Side-chain changes in a minibinder against a SnoaL-like domain-containing protein

Target sequence: MTTTDLTAATTTDGPALAAELAELRATVRELSDRAAISAVCDRYAMHLDKDRGSDDWFGAVFTDDVHLVFPMGEYKGMDGLAAFQQMARTTFARTHHISGAYAIDLRGDEATVRAHLTAFHVRDAAAPSAHFAIGGHYDAHVVRTPEGWRIRSFTFDLVWNAGEAPGAKGHS

Starting binder sequence: SKEAIQKFFNIFARLFYKLNKGTATDEEIQELKDAFEENKDSIPDDLKKLFEKVQENGKLSKDLLIKYSKEIYLKFWFYFLNQ

A model of the two together, with the target as the first chain:
Amino acid sequence: MTTTDLTAATTTDGPALAAELAELRATVRELSDRAAISAVCDRYAMHLDKDRGSDDWFGAVFTDDVHLVFPMGEYKGMDGLAAFQQMARTTFARTHHISGAYAIDLRGDEATVRAHLTAFHVRDAAAPSAHFAIGGHYDAHVVRTPEGWRIRSFTFDLVWNAGEAPGAKGHS
Amino acid sequence: SKEAIQKFFNIFARLFYKLNKGTATDEEIQELKDAFEENKDSIPDDLKKLFEKVQENGKLSKDLLIKYSKEIYLKFWFYFLNQ
Repeated sequence: MTTTDLTAATTTDGPALAAELAELRATVRELSDRAAISAVCDRYAMHLDKDRGSDDWFGAVFTDDVHLVFPMGEYKGMDGLAAFQQMARTTFARTHHISGAYAIDLRGDEATVRAHLTAFHVRDAAAPSAHFAIGGHYDAHVVRTPEGWRIRSFTFDLVWNAGEAPGAKGHS
Repeated sequence: SKEAIQKFFNIFARLFYKLNKGTATDEEIQELKDAFEENKDSIPDDLKKLFEKVQENGKLSKDLLIKYSKEIYLKFWFYFLNQ
């Protein structure tokens, strides 16, 4: 319905063309929102691994009132998030999170996301083959803010785990 | 119950966060001790043994909590991930 379809453009009156432009803008907004929502979920996984020792990225991923739910419990707000991250830093030397296959239900300025998550936890940096893995899904609620899309809630649904029991060293 | 162990874990995680920042108070350490005593019949035996190990003179020790924190967290992880 653009310059590449000149015949259609010359037969469309002003009100019909304005309606088509509005619909195109809405479609572009939806596609852009879906990309941005995927990006915030990807940034969470990346920050978990790359920026383990820093809390500076929290506000770029989460709302101030974030609610996280994991098998070990719930974490609320920026203080809850900081405590959760400190637990992970204490427990594991390195981690590798893979998040993806986002099923997004976008509704205006809010969305729900269901995604796959696999995480590998290396207990000793000198022995990366001795690791503990989990896999499952998460459900996230994301919201548009003036600074972009942010995760307001995140619930992990564990499906499987693998690797040596916690506390084991060097042997299986 | 699982909910009781989750509450106990959250108290421990909150205290350890403050221990690591140097802002934990004696009152907060006593809160963790009280939570341990309140929930010890629900706590798995290996976690119970660890929490008994981190006591000196009937009180939780800051230094021992830090020293054994990784082991405590790993036992909590193992417990919750095998539910």

The target is a SnoaL-like domain-containing protein, and the 83-residue binder meets it with helices 1 and 4. Helix 1 runs from the target loop at P71, M72 and G73 to a target helix bearing A83, Q86, M87 and T90. Helix 4 shares that loop and helix, and also reaches target F132, I134 and N161 on the strands and a loop around P166.

All structures here are computed, and each effect on binding reflects a prediction model's assessment of the interface, not a measurement. Every candidate is made by mutating the best design so far, initially the starting binder, and is compared with it.

The first candidate, F9→A + F78→I, is expected to be a much weaker binder. In the starting design, F9 rests against target M72 and M87, and F78 against target A165 and P166. The mutant has no reliable modelled pose. Alanine probably leaves a gap beside the methionines, but its effect cannot be separated from that of the isoleucine.

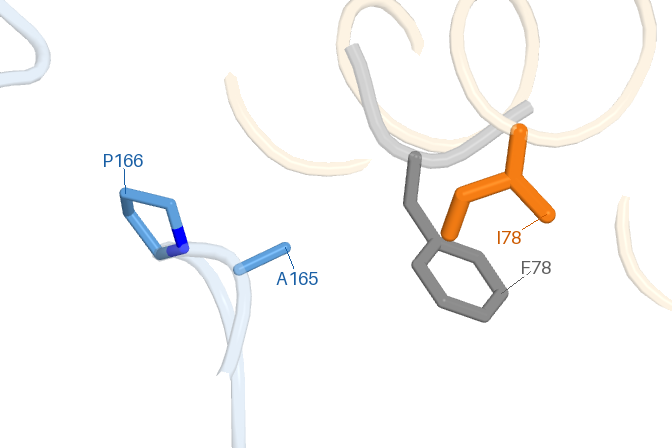
F78→I beside target A165 and P166, with the old side chain gray, the new one orange and target residues blue, as in all the close-ups. The close-ups each come from a single predicted structure, whose polar contacts are dashed; the text follows the consensus of the predictions, so the two can differ.

With F78→Y + L81→E, predicted affinity falls sharply. Binder L81 normally sits among target P71, F132, I134 and L158, and the mutant cannot be placed with confidence. Burying a charged glutamate in this hydrophobic patch is a likely cost, though the added hydroxyl at 78 may also matter.

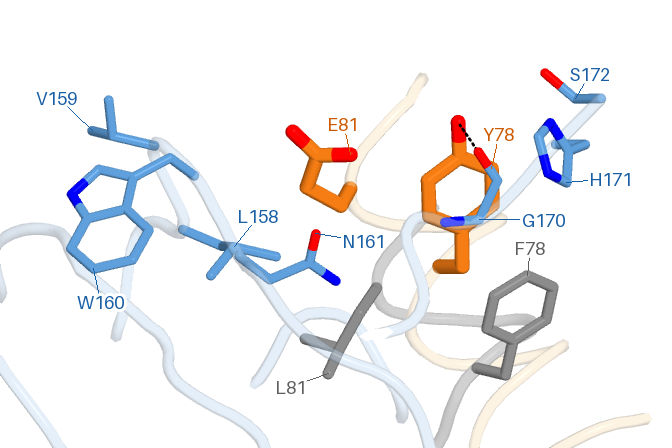
L81→E + F78→Y, with target L158 to N161 and G170 to S172.

F80→L is predicted to destabilize the complex. The phenylalanine lies against target P71 and M72, while the leucine variant has an uncertain pose. Both residues are hydrophobic, which suggests that the ring's reach or flat face matters here.

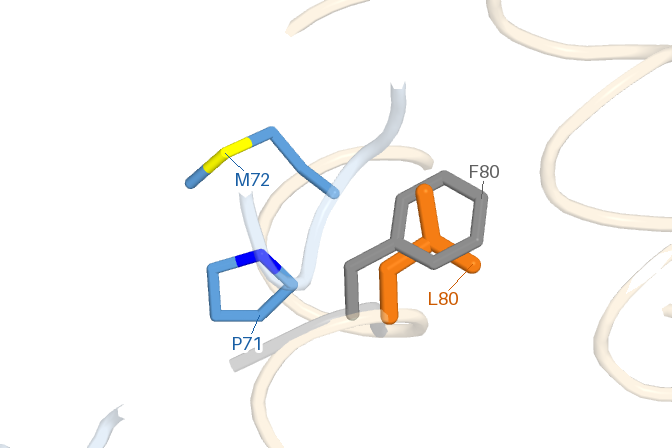
F80→L next to target P71 and M72.

N20→S is computed to be strongly unfavorable. Binder N20 touches target Q86, and with serine no dependable pose emerges. The shorter side chain may fail to reach the glutamine, although so modest a contact hardly explains the size of the effect.

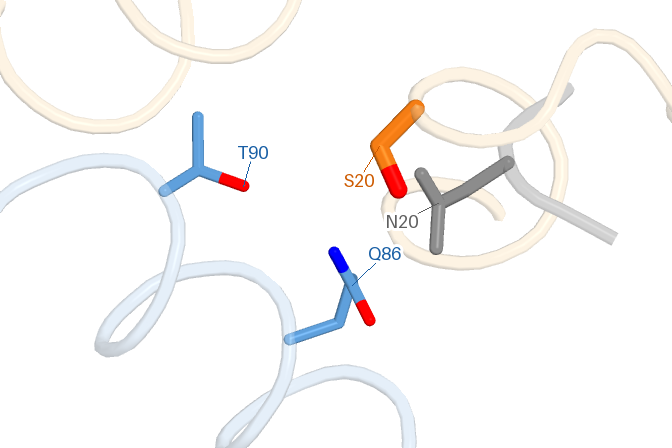
N20→S laid onto the earlier design's pose, with target Q86 and T90.

Q6→Y + K70→L brings a large fall in predicted affinity. Binder Q6 hydrogen-bonds to the backbone of target P71 and touches G73, while binder K70 leans on target T91 and bonds to the backbone of R123. The new contacts are uncertain. Leucine cannot make lysine's bond and tyrosine puts its polar group elsewhere than glutamine does, so either could be responsible.

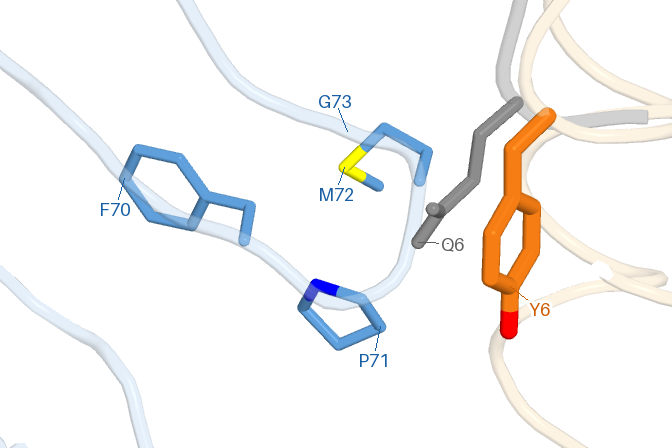
Q6→Y laid onto the earlier design's pose, with target F70 to G73.

Q6→F + L81→P is also expected to bind far more weakly, and its placement is unresolved. Phenylalanine cannot donate the bond to target P71. Proline tends to distort helices and lacks leucine's reach toward target F132 and I134, so there are plausible costs at both positions.

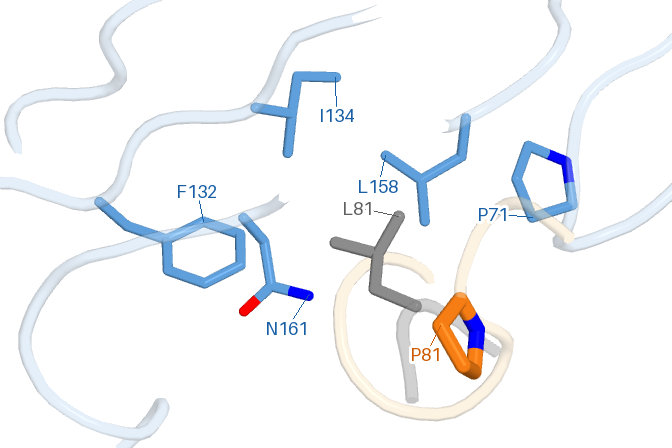
L81→P laid onto the earlier design's pose, with target P71, F132, I134, L158 and N161.

Q6→W + F78→V is predicted to destabilize the complex severely. It replaces residues that touch the target loops at P71 and P166, and yields no trustworthy pose. Aromatic residues at binder position 6 may be too bulky, but each has come with a second mutation. The starting binder remains the best design so far.

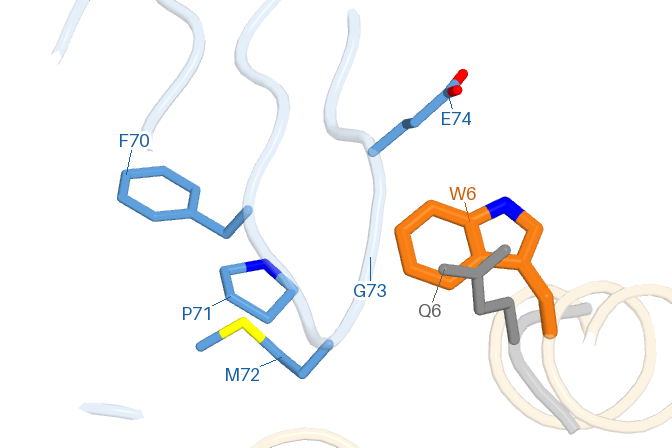
Q6→W beside target F70 to E74.

With N10→V + A13→V, predicted affinity rises. Both original residues only graze the target, whereas V10 meets target G73 and Y75, and V13 fits against target Y75, A83 and M87. Compact hydrophobic side chains appear to fill spare room beneath helix 1, though their separate shares are unknown. Among other shifts, binder F12 and F16 gain contact with target M87, and binder K70 loses its bond to target R123. Both valines are carried forward.

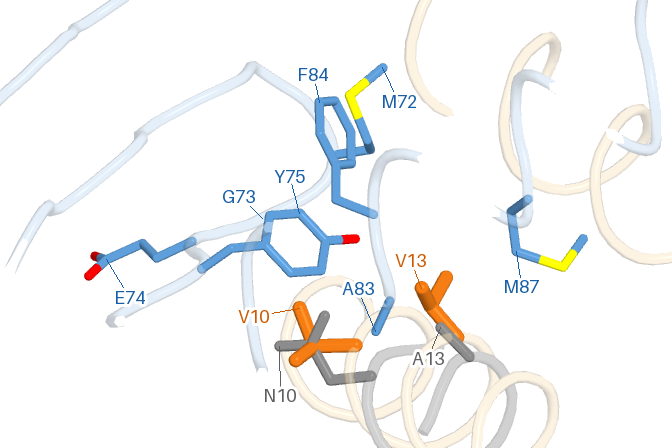
N10→V + A13→V, with target M72 to Y75, A83, F84 and M87.

V13→W is computed to be highly unfavorable. The valine is tucked against target Y75, A83 and M87, and the tryptophan variant finds no convincing pose. The likely reason is size: a space that alanine underfills and valine suits need not admit an indole.

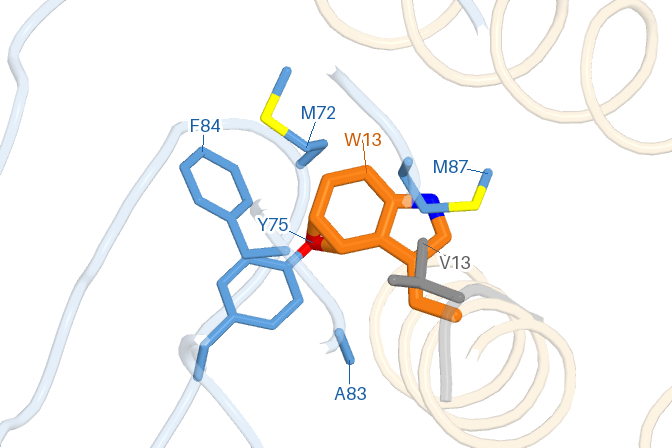
V13→W among target M72, Y75, A83, F84 and M87.

F78→H leaves predicted affinity about the same. Phenylalanine touches target A165 at this stage, and histidine touches target A168 instead. This loop seems to have no special need for a phenyl ring. The mutation is not kept.

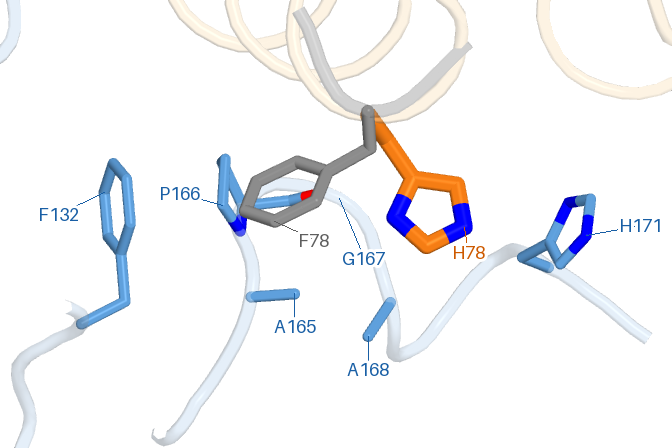
F78→H with target F132, A165 to A168 and H171.

The candidate F16→H + F78→D is expected to be a stronger binder. Binder F16 contacts target M87 and T90, of which histidine retains M87. At binder position 78, contact with target A165 gives way to contact with P166 and G167 and a hydrogen bond to the G167 backbone. A carboxylate is a good partner for an exposed backbone NH, which may explain the gain, but neither mutation is tested alone. Both join the best design so far.

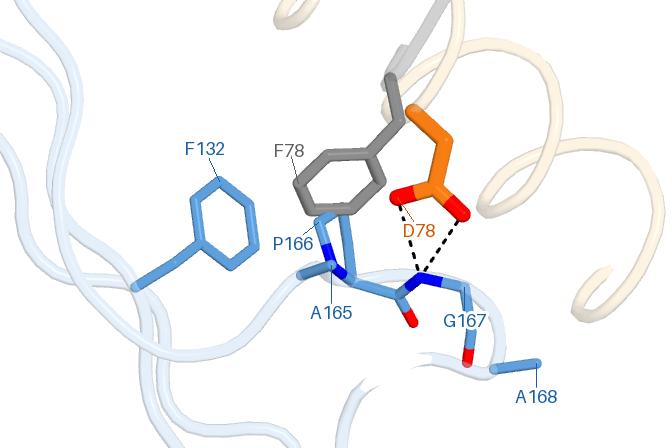
F78→D with target F132 and A165 to A168.

Predicted affinity falls with Q6→A + Y17→V. Alanine keeps contact with target M72 but gives up G73 and the bond to P71. Valine still meets target A83 and Q86 but no longer reaches A82, and binder V13 loses target Y75. Shortening either side chain could account for the decline.

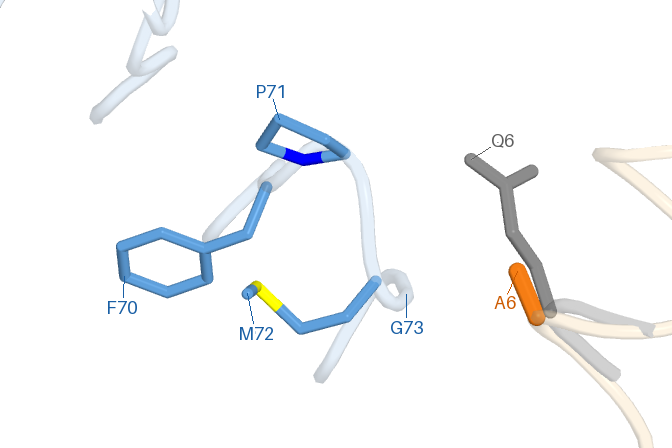
Q6→A beside target F70 to G73.

Q6→L on its own is computed to be unfavorable. Leucine likewise touches only target M72, without the P71 bond or the G73 contact. Farther away, binder L81 loses its backbone bond to target N161, and binder Y73 loses target A88. The cost may therefore come partly from a shift in how the whole binder sits.

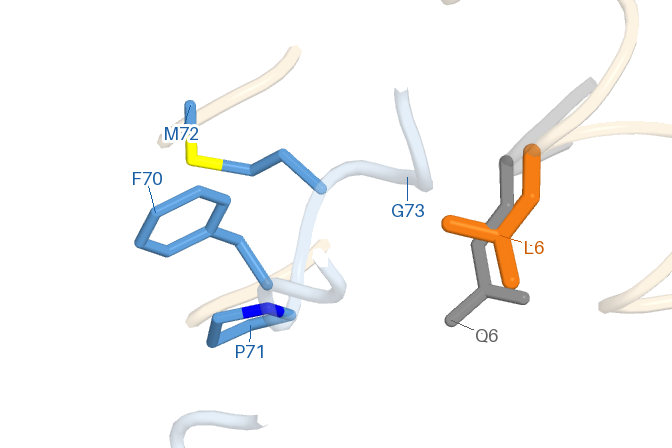
Q6→L beside target F70 to G73.

K2→M + Y17→H makes little difference to predicted affinity and is set aside. Binder K2 only brushes target P71, and methionine makes no lasting contact. Histidine preserves the tyrosine's contacts with target A82, A83 and Q86 and adds a hydrogen bond to Q86. Losses elsewhere, including the contact of binder W77 with target F92, may offset that bond.

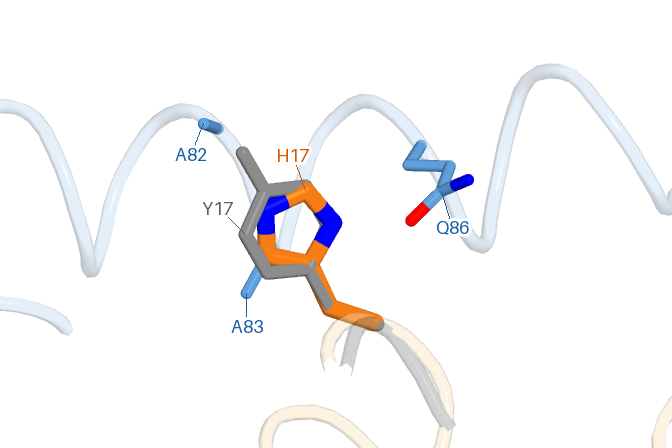
Y17→H with target A82, A83 and Q86.

R14→Y is predicted to stabilize the complex greatly. The arginine hardly engages target K76, G80 and A83, whereas tyrosine lies against target Y75 and G80 and hydrogen-bonds to the K76 backbone. Glycine leaves room for a ring to approach, so tyrosine probably benefits from close packing and a polar anchor together. Binder H16 also trades its contact with target M87 for hydrogen bonds to Q86. Y14 is carried forward.

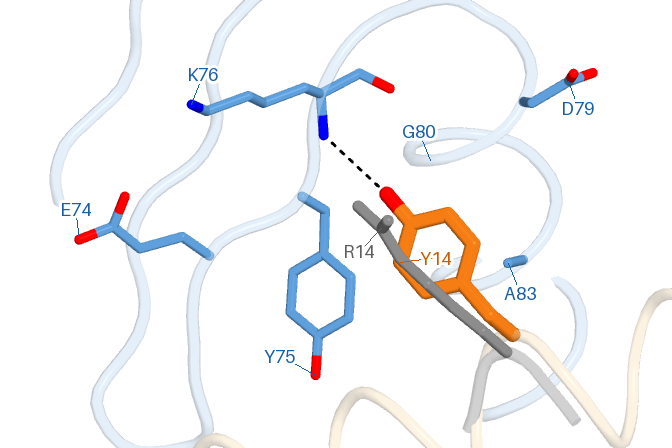
R14→Y with target E74 to K76, D79, G80 and A83.

With Y14→S, predicted affinity drops steeply. Serine merely skims target A83, losing the contacts with target Y75 and G80 and the bond to K76. A hydroxyl alone is apparently not enough without the ring that covers the surface and carries it to the backbone.

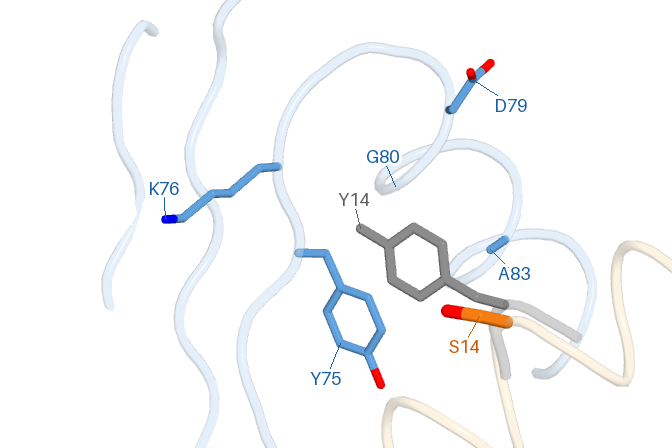
Y14→S with target Y75, K76, D79, G80 and A83.

Q6→I + K75→N is computed to be roughly neutral and is not adopted. Isoleucine touches target M72 in place of the P71 bond and G73 contact, and asparagine loses the lysine's bond to the backbone of target G167. Binder Y17 gains contact with target D79. These contacts do not explain why this candidate fares better than Q6→L, but they suggest that neither hydrogen bond is indispensable.

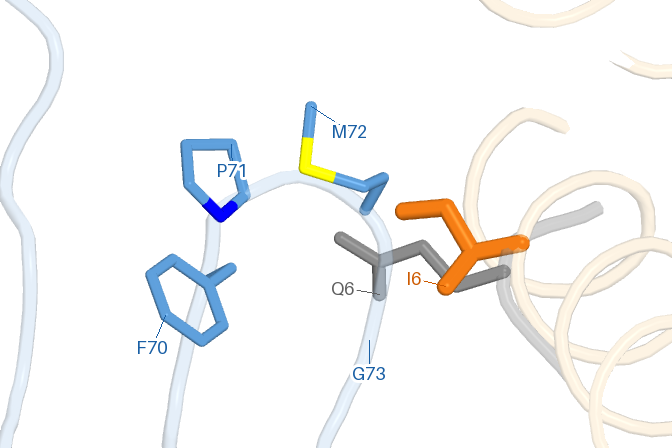
Q6→I beside target F70 to G73.

The best design overall carries N10→V + A13→V + R14→Y + F16→H + F78→D, and is expected to be a much stronger binder than the starting design.

Final binder sequence: SKEAIQKFFVIFVYLHYKLNKGTATDEEIQELKDAFEENKDSIPDDLKKLFEKVQENGKLSKDLLIKYSKEIYLKFWDYFLNQ

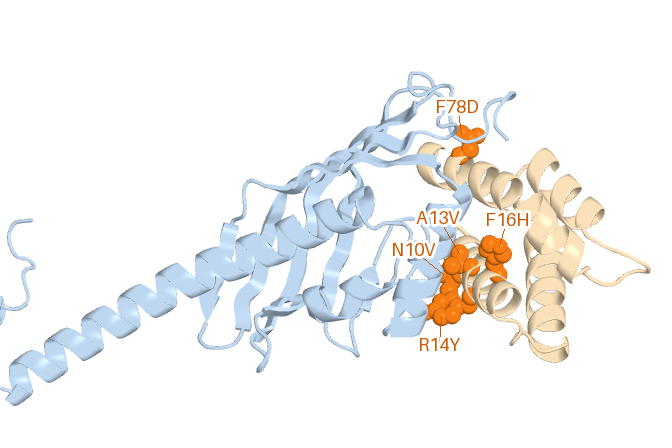
The final complex, with the target pale blue, the binder pale orange and the side chains that differ from the start as orange spheres.

On binder helix 1, the predictions favor close coverage of the target surface formed by Y75, G80, A83 and M87. That means compact hydrophobic residues such as valine at binder positions 10 and 13, and tyrosine at 14, the clearest gain from a single mutation. Binder F9 lies against target M72 and M87, while binder H16, Y17 and N20 gather around target Q86, with H16 and N20 hydrogen-bonding to it. Glutamine is the safest choice at binder position 6, although isoleucine there and histidine at 17 are tolerated in the pairs tried.

On helix 4, the favored design keeps large hydrophobic side chains at Y73, L74, W77, F80 and L81, facing a surface that includes target M72, M87, T91, F132 and I134. Of these, only F80 is mutated alone, and the first three are supported by their modelled contacts only. Polar residues suit the edges: binder K70 and K75 bond to the target backbone in the final model, and binder D78 lies against target P166 and G167, though its earlier hydrogen bond does not persist.

The predictions argue against tryptophan at binder position 13, serine at 14 or 20, and leucine at 6 or 80. Less firmly, because the mutations come in pairs, they also disfavor aromatic residues at 6, alanine at 9, and glutamate or proline at 81.